Fitting a minibinder to a Deinococcus L-asparaginase

How does a small helical protein grip a surface that mixes oily and charged side chains? This site on the probable L-asparaginase (ansA) of Deinococcus radiodurans sets prolines, leucines, valines and a phenylalanine among arginines and acidic residues, across both helices and loops. A binder has to cover nonpolar surface without stranding charges away from water. Every structure and binding effect described here comes from computation, not measurement.

The target sequence: MPASLPRLALIHTGGTIASRPSPDGRGLTPQTPPALPGLEGVQVSEHQPFNLPSPHVTPAHMQQLAHLIEQLAGGHDAVVVTHGTDTLEETAFFLHLCLPAGLPVVLTGSMRHAEEVSWDGPGNLLDAAQVALCPQTAGRGPLVVFGGDIFDARTVTKVHTSAVDAFGGYPGPIGRIDRTAAGPQVHYFARPEPRPTFRPVTLERRVEILYAYAGWQGEGYAGALERADGLVIAALGTGNLPPELLPLIAATDKPVVLATRTHAGPILPVYGYAGGGATLVEAGAIPASFLNAHKARLLLLVLLNLGASREDIRRVFTQGVF

The starting binder, 101 residues long: SDETLERLIEKATRLIWEAWFLIYEALELLTKGDPQTAIKMLQEALDTAQDALQDAERAISEAEELGNPELVREAKKLIEMAEMLVDQAQELLEEARQRLE

Predicted starting complex, target first:
């Protein structure tokens, strides 16, 4: 009698994968969690800390999920999380920041619901489970598995509103899973790297995001700065802003992090005109490296709740200690 | 006094971040195959986190005596953070020492 089958924790949080059309025709509503397709020789426990569409998920829910995963770690070999796709990448990144390395954690969801002819839920869920149980997955931190692609939580993003292959990011997937007659084959393109864990007790600090556009003169900046403990600006290109923002950024001791509204690529503070990224960094702005605005917001939120100084925050972002 | 308590909280917070960066540097050294230097850094991180814990425990006692619930909550956060760093440093020290064997 096998005494130690692999033990998988399946955590449902909601989303289209757990939704169906309402009887009154008003659209999709959260319903029962999806069933895991047959996975032989694996002990599965099921958990549902919440059942939410992903636009309703908050950092407090992400922390609740992190605590549940830590509680399950002693009794399981891997964790799979089902999650709605609109904020899945934010939950994945939060878990990347806040969970210790070692226990495989794989997040997935679906673009289609169970009543659609070509729905992607069962395939994504089976792929996530098989990736999570693969020995080569250990030590990589939380991953997103979608459409057979394996994504790093730091870089994955939803790049299409409705396509079944909605996830991408820069530089792209870090691996693949393909199903063969001999079983699943998981292939990674890089080795895992250890990272320290951030463990905020609370998430009560505030971080707001501002979005730059042509002709923006800093509208909303003063109000956001007053309400928040730090700001993220989705800046132009490699991290440039209109000239009006330069004195505003220079005048505050609060952290102001520059992300880009561009779909891909790091902040490169090379432009020297007023509001160019080099002038903003000289004035005290913190380049977000390759993080998009909403991931930079999560990192800044975690750091502020840990009491990080502005210089500590700059060190974490610029040295890539995440 | 309120000023003394706030200085304890500030000192504990600074020590927590110092210990945090020491742990990160030690992890890099373990990845590069230098467990002897990593052990030295992890021992320093452990000592620093223990000092932070001690300061946070003094801070919570003073905050409770003064009846300041916000500072009690801040000091409890610091205790949790410092305890996690102590545990992490001890775990990594054990791992690093095994690599020398």
């Amino acid at each position: 009698m096998p005494a130690s089958l692999p033990r998988l924790a399946l955590i449902h949080t909601g989303g289209t994968i757990a939704s169906r059309p309402s009887p009154d025709g008003r659209g999709l509503t959260p319903q029962t969690p999806p069933a895991l397709p047959g996975l032989e020789g694996v002990q599965v426990s099921e958990h549902q800390p919440f059942n939410l569409p992903s636009p309703h998920v908050t950092p407090a829910h992400m922390q609740q999920l992190a605590h549940l995963i830590e509680q399950l770690a002693g009794g399981h070999d891997a964790v799979v999380v089902t999650h709605g796709t609109d904020t899945l990448e934010e939950t994945a990144f939060f878990l990347h920041l806040c969970l210790p390395a070692g226990l495989p954690v794989v997040l997935t969801g679906s673009m289609r619901h169970a009543e659609e002819v070509s729905w992607d839920g069962p395939g994504n869920l089976l792929d996530a489970a098989q990736v999570a149980l693969c020995p080569q997955t250990a030590g990589r931190g939380p991953l997103v598995v979608f459409g057979g692609d394996i994504f790093d939580a730091r870089t994955v993003t939803k790049v299409h509103t409705s396509a079944v292959d909605a996830f991408g990011g820069y530089p792209g997937p870090i691996g693949r899973i393909d199903r063969t007659a001999a079983g699943p084959q998981v292939h990674y393109f890089a080795r895992p790297e250890p990272r320290p864990t951030f463990r905020p007790v609370t998430l009560e600090r505030r971080v707001e995001i501002l979005y730059a556009y042509a002709g923006w003169q800093g509208e909303g900046y003063a109000g956001a700065l007053e309400r928040a403990d730090g700001l993220v600006i989705a800046a132009l290109g490699t991290g440039n802003l209109p000239p009006e923002l330069l004195p505003l950024i220079a005048a505050t001791d609060k952290p102001v992090v520059l992300a880009t509204r561009t779909h891909a690529g790091p902040i490169l503070p090379v432009y020297g005109y007023a509001g160019g990224g080099a002038t903003l960094v000289e004035a005290g702005a913190i380049p977000a490296s390759f993080l998009n605005a909403h991931k930079a917001r999560l990192l800044l939120l975690v750091l502020l709740n840990l009491g990080a100084s502005r210089e500590d925050i700059r060190r974490v972002f610029t040295q890539g200690v995440f | 006094s309120d000023e003394t308590l706030e200085r304890l909280i500030e000192k504990a917070t600074r020590l927590i971040w110092e210990a945090w960066f020491l742990i990160y540097e030690a992890l890099e050294l373990l990845t590069k195959g230098d467990p002897q230097t990593a052990i030295k850094m992890l021992q320093e991180a452990l000592d620093t986190a223990q000092d932070a814990l001690q300061d946070a425990e003094r801070a919570i006692s003073e905050a409770e005596e003064l009846g300041n619930p916000e500072l009690v909550r801040e000091a409890k956060k610091l205790i949790e953070m410092a305890e996690m760093l102590v545990d992490q440093a001890q775990e990594l020290l054990e791992e690093a020492r095994q690599r020398l064997e």

The binder faces the target with its first and third helices. Each step mutates the best design so far and is compared with it.

What happens with histidine in place of Trp17, on the binder's first helix?

Result: The mutation is predicted to impair binding. Trp17 lies against target Leu303, Leu306, Ala308 and Asp312, whereas the histidine variant cannot be placed reliably. A smaller, more polar ring probably covers this mostly nonpolar patch poorly. Trp17 stays.

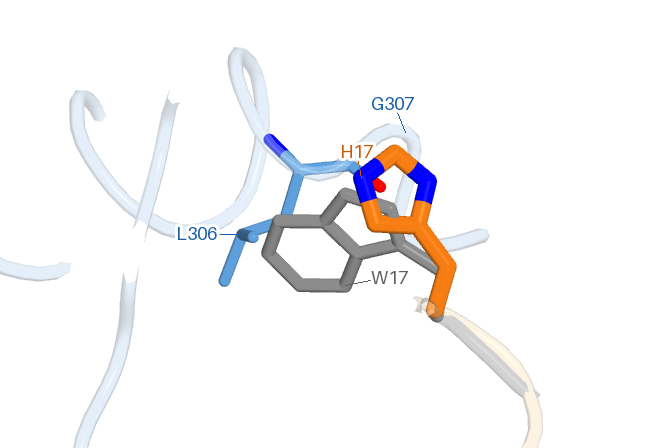
Histidine (orange) in place of Trp17 (gray) near target Leu306 and Gly307 (blue), with the old binder laid onto the new pose. Only one of the repeated predictions is pictured each time, with dashes for its possible hydrogen bonds; the discussion ignores those that don't recur across predictions.

How does tryptophan in place of Met84, on the binder's third helix, fare?

Result: Predicted affinity rises sharply. Methionine rests on target Arg199. Tryptophan keeps that contact, reaches target Pro100 and Phe198, and forms hydrogen bonds with target Thr197, including its backbone. The broad indole ring, with its NH donor, seems well suited to a loop offering both carbon surface and polar atoms.

Elsewhere, binder Trp17 and Met81 gain contact with target Phe198, and binder Glu80 pairs with target Arg199. Salt bridges from binder Glu25 to target Arg315 and from binder Arg73 to target Glu204 are lost. Trp84 is carried forward.

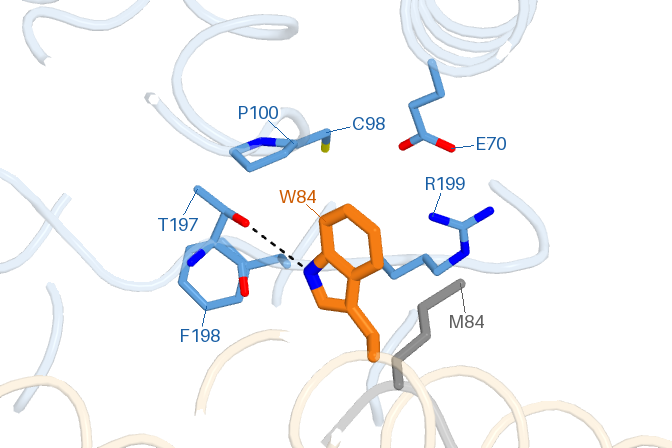
Tryptophan in place of Met84, with target Pro100, Thr197, Phe198 and Arg199.

What about leucine in place of Trp20 together with phenylalanine in place of Thr31, both on the first helix?

Result: The pair ranks lower. Trp20 covers target Pro196, Phe198 and Val321 and hydrogen-bonds to the backbone of target Thr197, while Thr31 grazes target Pro194. The variant docks differently, with Leu20 on target Pro266 and Phe290, and Phe31 on target Ala278, Val281 and Glu282. Either mutation could be responsible, and neither is kept.

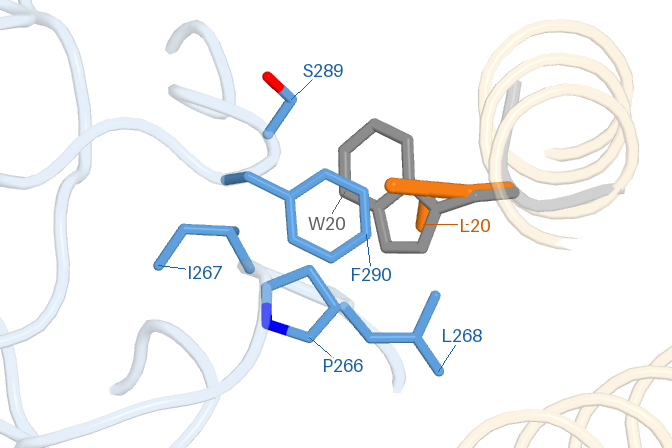
Leucine in place of Trp20 near target Pro266 and Phe290, with the old binder overlaid on the new pose.

What does methionine in place of Phe21, also on the first helix, do?

Result: This variant is predicted to bind far worse. Phe21 sits against target Arg315 and Val316, and with methionine no dependable binding arrangement emerges. A flexible chain may be a poor substitute for a flat, rigid ring here, even though both are nonpolar. Phe21 stays.

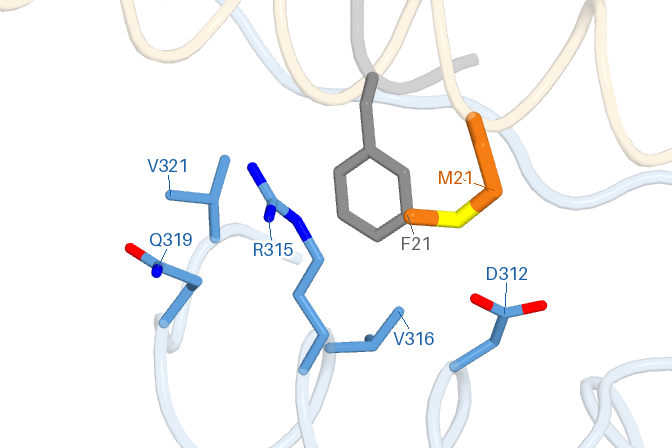
Methionine in place of Phe21, with target Asp312, Arg315, Val316 and Val321.

Suppose the first helix carries arginine in place of Thr13 and phenylalanine in place of Trp20. What follows?

Result: Together they are predicted to improve binding. Arg13 settles against target Gly307, which threonine only brushes. Phe20 covers the same target Pro196, Phe198 and Val321 as tryptophan but gives up the backbone hydrogen bond, suggesting that nonpolar contact matters more at this position.

Binder Glu25 regains its salt bridge to target Arg315, and binder Thr31 closes on target Pro194, although binder Ile23 and Leu27 lose contact with target Pro196. The credit cannot be divided between the mutations, and both are carried forward.

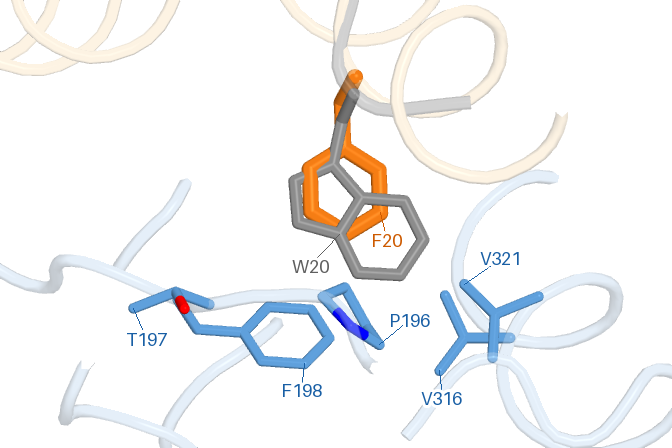
Phenylalanine in place of Trp20, with target Pro196, Thr197, Phe198 and Val321.

How does the binder respond to threonine in place of both Arg13 and Phe20?

Result: Predicted affinity falls steeply, and the pair is dropped. Arg13's contact with target Gly307 and Phe20's with the patch around target Phe198 disappear as the binder shifts. Thr13 ends up skimming target Pro171, with Thr20 on target Pro266. Earlier designs hold the original site with Thr13, so the likelier cause is a polar hydroxyl at position 20, which would face nonpolar surface.

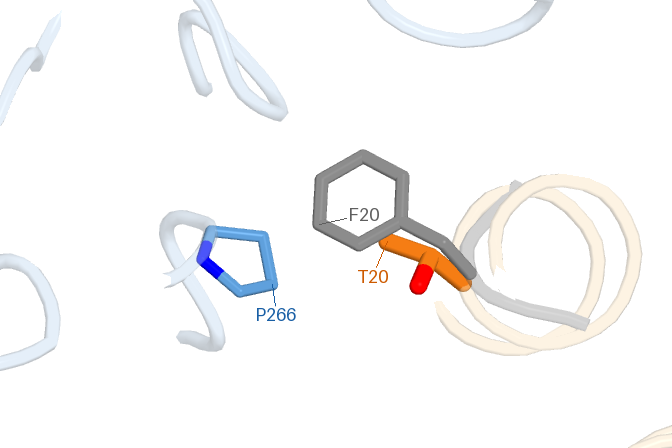
Threonine in place of Phe20 near target Pro266, with the old binder overlaid on the new pose.

What if threonine in place of Arg13 comes with leucine in place of Phe21?

Result: The combination is expected to hurt badly and is not kept. In the best design so far, Arg13 meets target Gly307, and Phe21 nestles among target Asp312, Arg315, Val316 and Val321. The variant has no trustworthy placement, so there are no new contacts to read. It echoes the methionine result, though losing Arg13 may contribute.

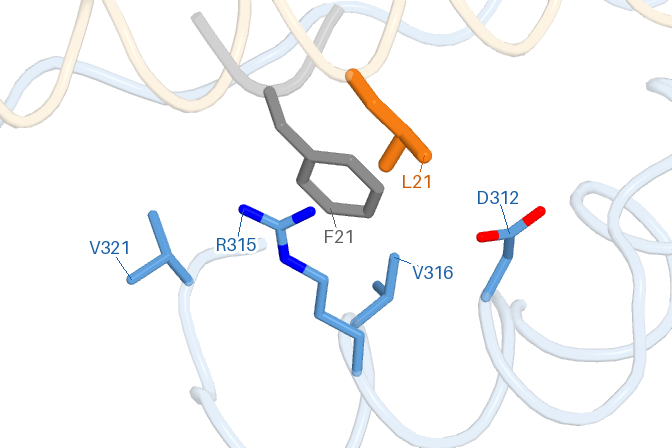
Leucine in place of Phe21, with target Asp312, Arg315, Val316 and Val321.

And threonine in place of Arg13 with tyrosine in place of Phe21?

Result: This design ranks far lower and is set aside. Both positions lose their former partners in a changed pose. Tyr21 hydrogen-bonds to target Ser289 and lies along target Thr318, Gln319 and Gly320, while Thr13 just reaches target Phe189. Tyrosine adds only a hydroxyl to the ring, so the original niche may lack room or a partner for it, but that mutation is not tested alone.

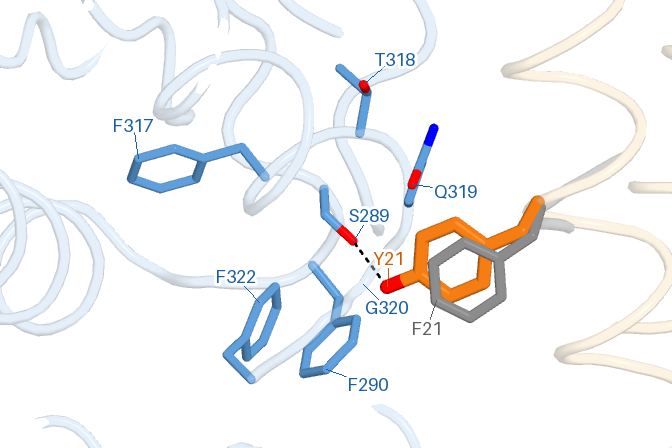
Tyrosine in place of Phe21 near target Ser289, Thr318, Gln319 and Gly320, with the old binder overlaid on the new pose.

Where does threonine in place of Arg13, plus methionine in place of Trp17, leave the design?

Result: It is predicted to bind worse, so Arg13 and Trp17 remain. The binder repositions, with Met17 on target Phe290 instead of the patch around target Leu303 and Leu306, and Thr13 faintly touching target Pro171 instead of Gly307. Read alongside the histidine variant, this suggests that position 17 benefits from tryptophan's breadth, although the accompanying mutation clouds the comparison.

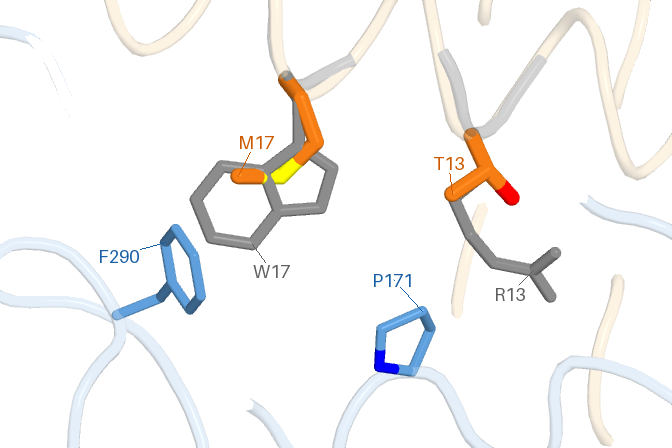
Methionine in place of Trp17 and threonine in place of Arg13 near target Pro171 and Phe290, with the old binder overlaid on the new pose.

What comes of threonine in place of Arg13 with alanine in place of Phe20?

Result: The mutations are predicted to impair binding severely, and neither is kept. In the altered pose, Thr13 leans on target Tyr170 and Pro171, and Ala20 on target Pro266. A lone methyl group is probably too small to cover target Pro196 and Phe198 as the ring does, and the loss of Arg13 may add to the cost.

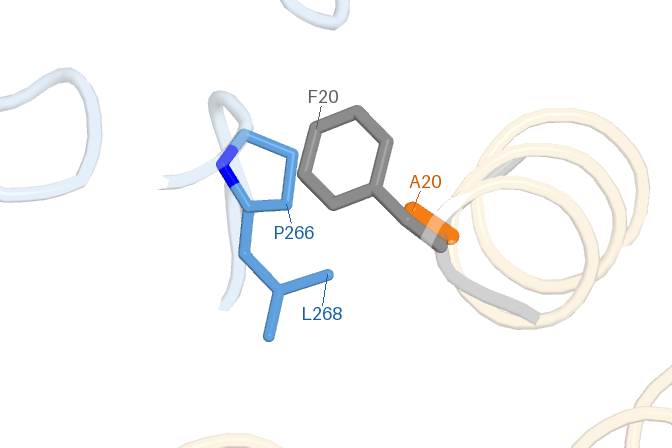
Alanine in place of Phe20 near target Pro266 and Leu268, with the old binder overlaid on the new pose.

What is the effect of aspartate in place of Thr31, toward the end of the first helix?

Result: The mutation is expected to help, and Asp31 is carried forward. Both side chains rest on target Pro194, so the contacts do not explain the gain. A negative charge might suit the neighborhood of target Arg195, but no salt bridge to it appears.

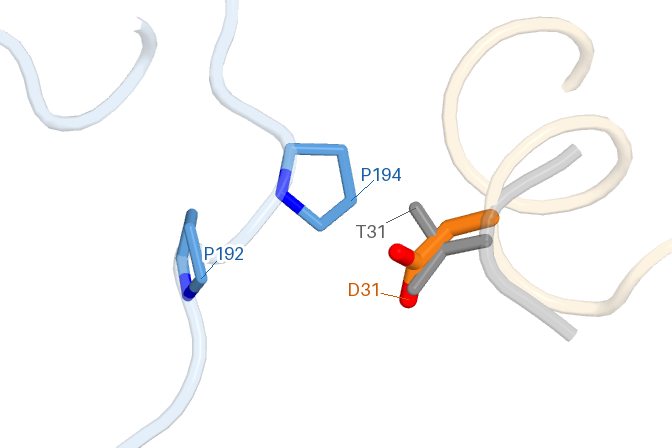
Aspartate in place of Thr31, with target Pro192 and Pro194.

How does glutamine in place of Glu25, on the same helix, compare?

Result: Predicted affinity is about the same, so Glu25 stays. Its salt bridge with target Arg315 dwindles to a glancing contact with the neutral glutamine, while binder Arg14 gains a salt bridge to target Asp312. The new pair may offset the old one, or neither may contribute much.

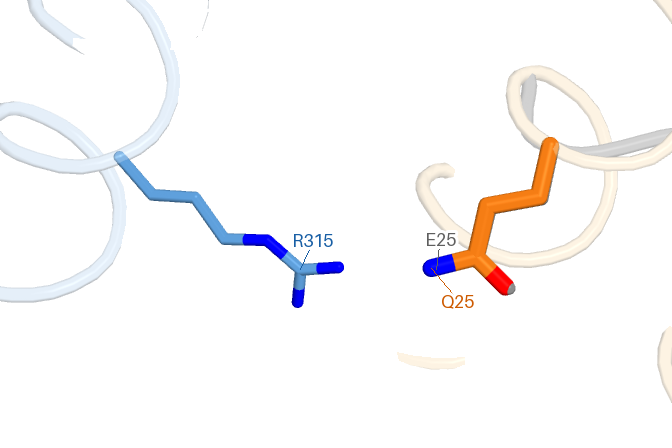
Glutamine in place of Glu25, with target Arg315.

What happens with valine in place of Phe20?

Result: The design ranks about level, and Phe20 is retained. Valine still contacts target Pro196 and Phe198 but not Val321. Among other shifts, binder Ile23 reaches target Pro196 and binder Arg13 hydrogen-bonds to the backbone of target Gly307, while binder Trp17 loses its hydrogen bond to the backbone of target Leu306.

Position 20 therefore seems not to need a ring. Valine resembles threonine in shape, which points to polarity as threonine's problem, although those variants also differ at positions 13 and 31.

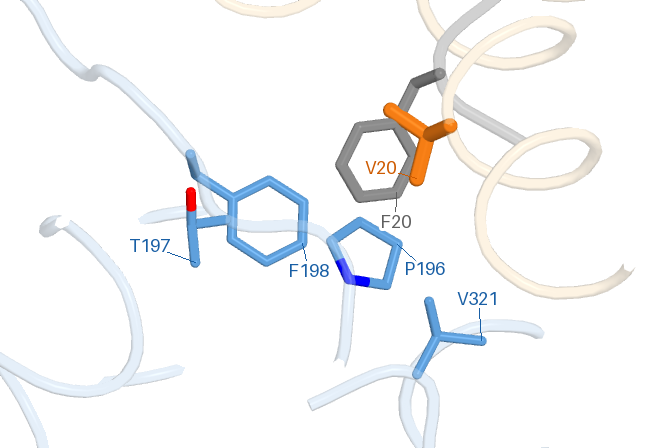
Valine in place of Phe20, with target Pro196, Phe198 and Val321.

What does glutamine in place of Lys77, on the third helix, do?

Result: Predicted binding hardly changes, and Lys77 stays. Lysine touches target Val201 and forms a salt bridge with target Glu204. Glutamine instead hydrogen-bonds to the backbone of target Arg199 and Val201 and lies against target Pro200, Val201 and Leu306, while binder Met81 loses contact with that leucine. One set of interactions appears to substitute for the other.

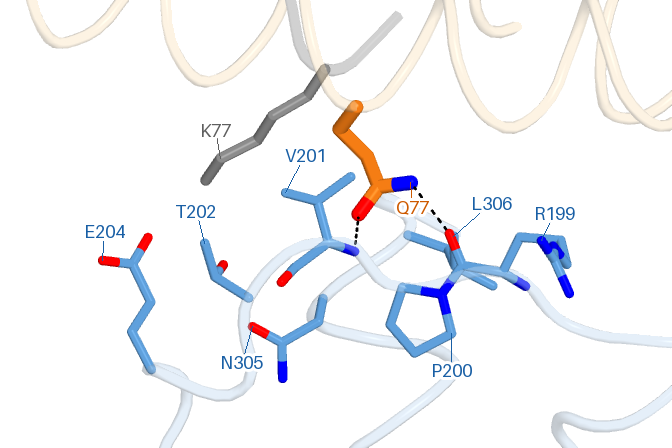
Glutamine in place of Lys77, with target Arg199, Pro200, Val201, Glu204 and Leu306.

The best design overall has arginine in place of Thr13, phenylalanine in place of Trp20, aspartate in place of Thr31 and tryptophan in place of Met84. It is predicted to bind far better than the starting binder, and its interface is modelled with confidence.

Its sequence: SDETLERLIEKARRLIWEAFFLIYEALELLDKGDPQTAIKMLQEALDTAQDALQDAERAISEAEELGNPELVREAKKLIEMAEWLVDQAQELLEEARQRLE

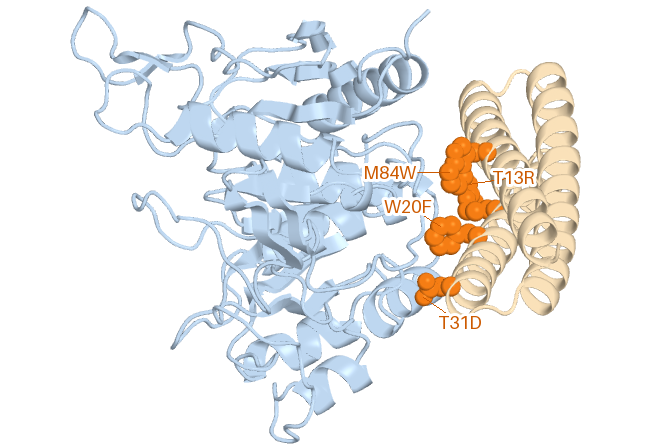
The whole final complex, with the target pale blue, the binder pale orange and the side chains that differ from the start as orange spheres.

What, then, does this target want from a binder? The predictions favor a nonpolar face on the first helix. That means tryptophan at 17 over target Leu303 and Leu306, phenylalanine at 21 against target Arg315 and Val316, and a hydrophobic side chain such as phenylalanine or valine at 20 over target Pro196 and Phe198. On the third helix they strongly favor tryptophan at 84, beside target Thr197 and Arg199. They also favor aspartate at 31, while arginine at 13 has support only alongside Phe20. Binder positions 25 and 77 each accept glutamine with little predicted change.

The predictions argue against histidine at 17 and methionine at 21. With less certainty, because these come in paired mutations, they also disfavor methionine at 17, leucine or tyrosine at 21, alanine or threonine at 20, and leucine at 20 combined with phenylalanine at 31.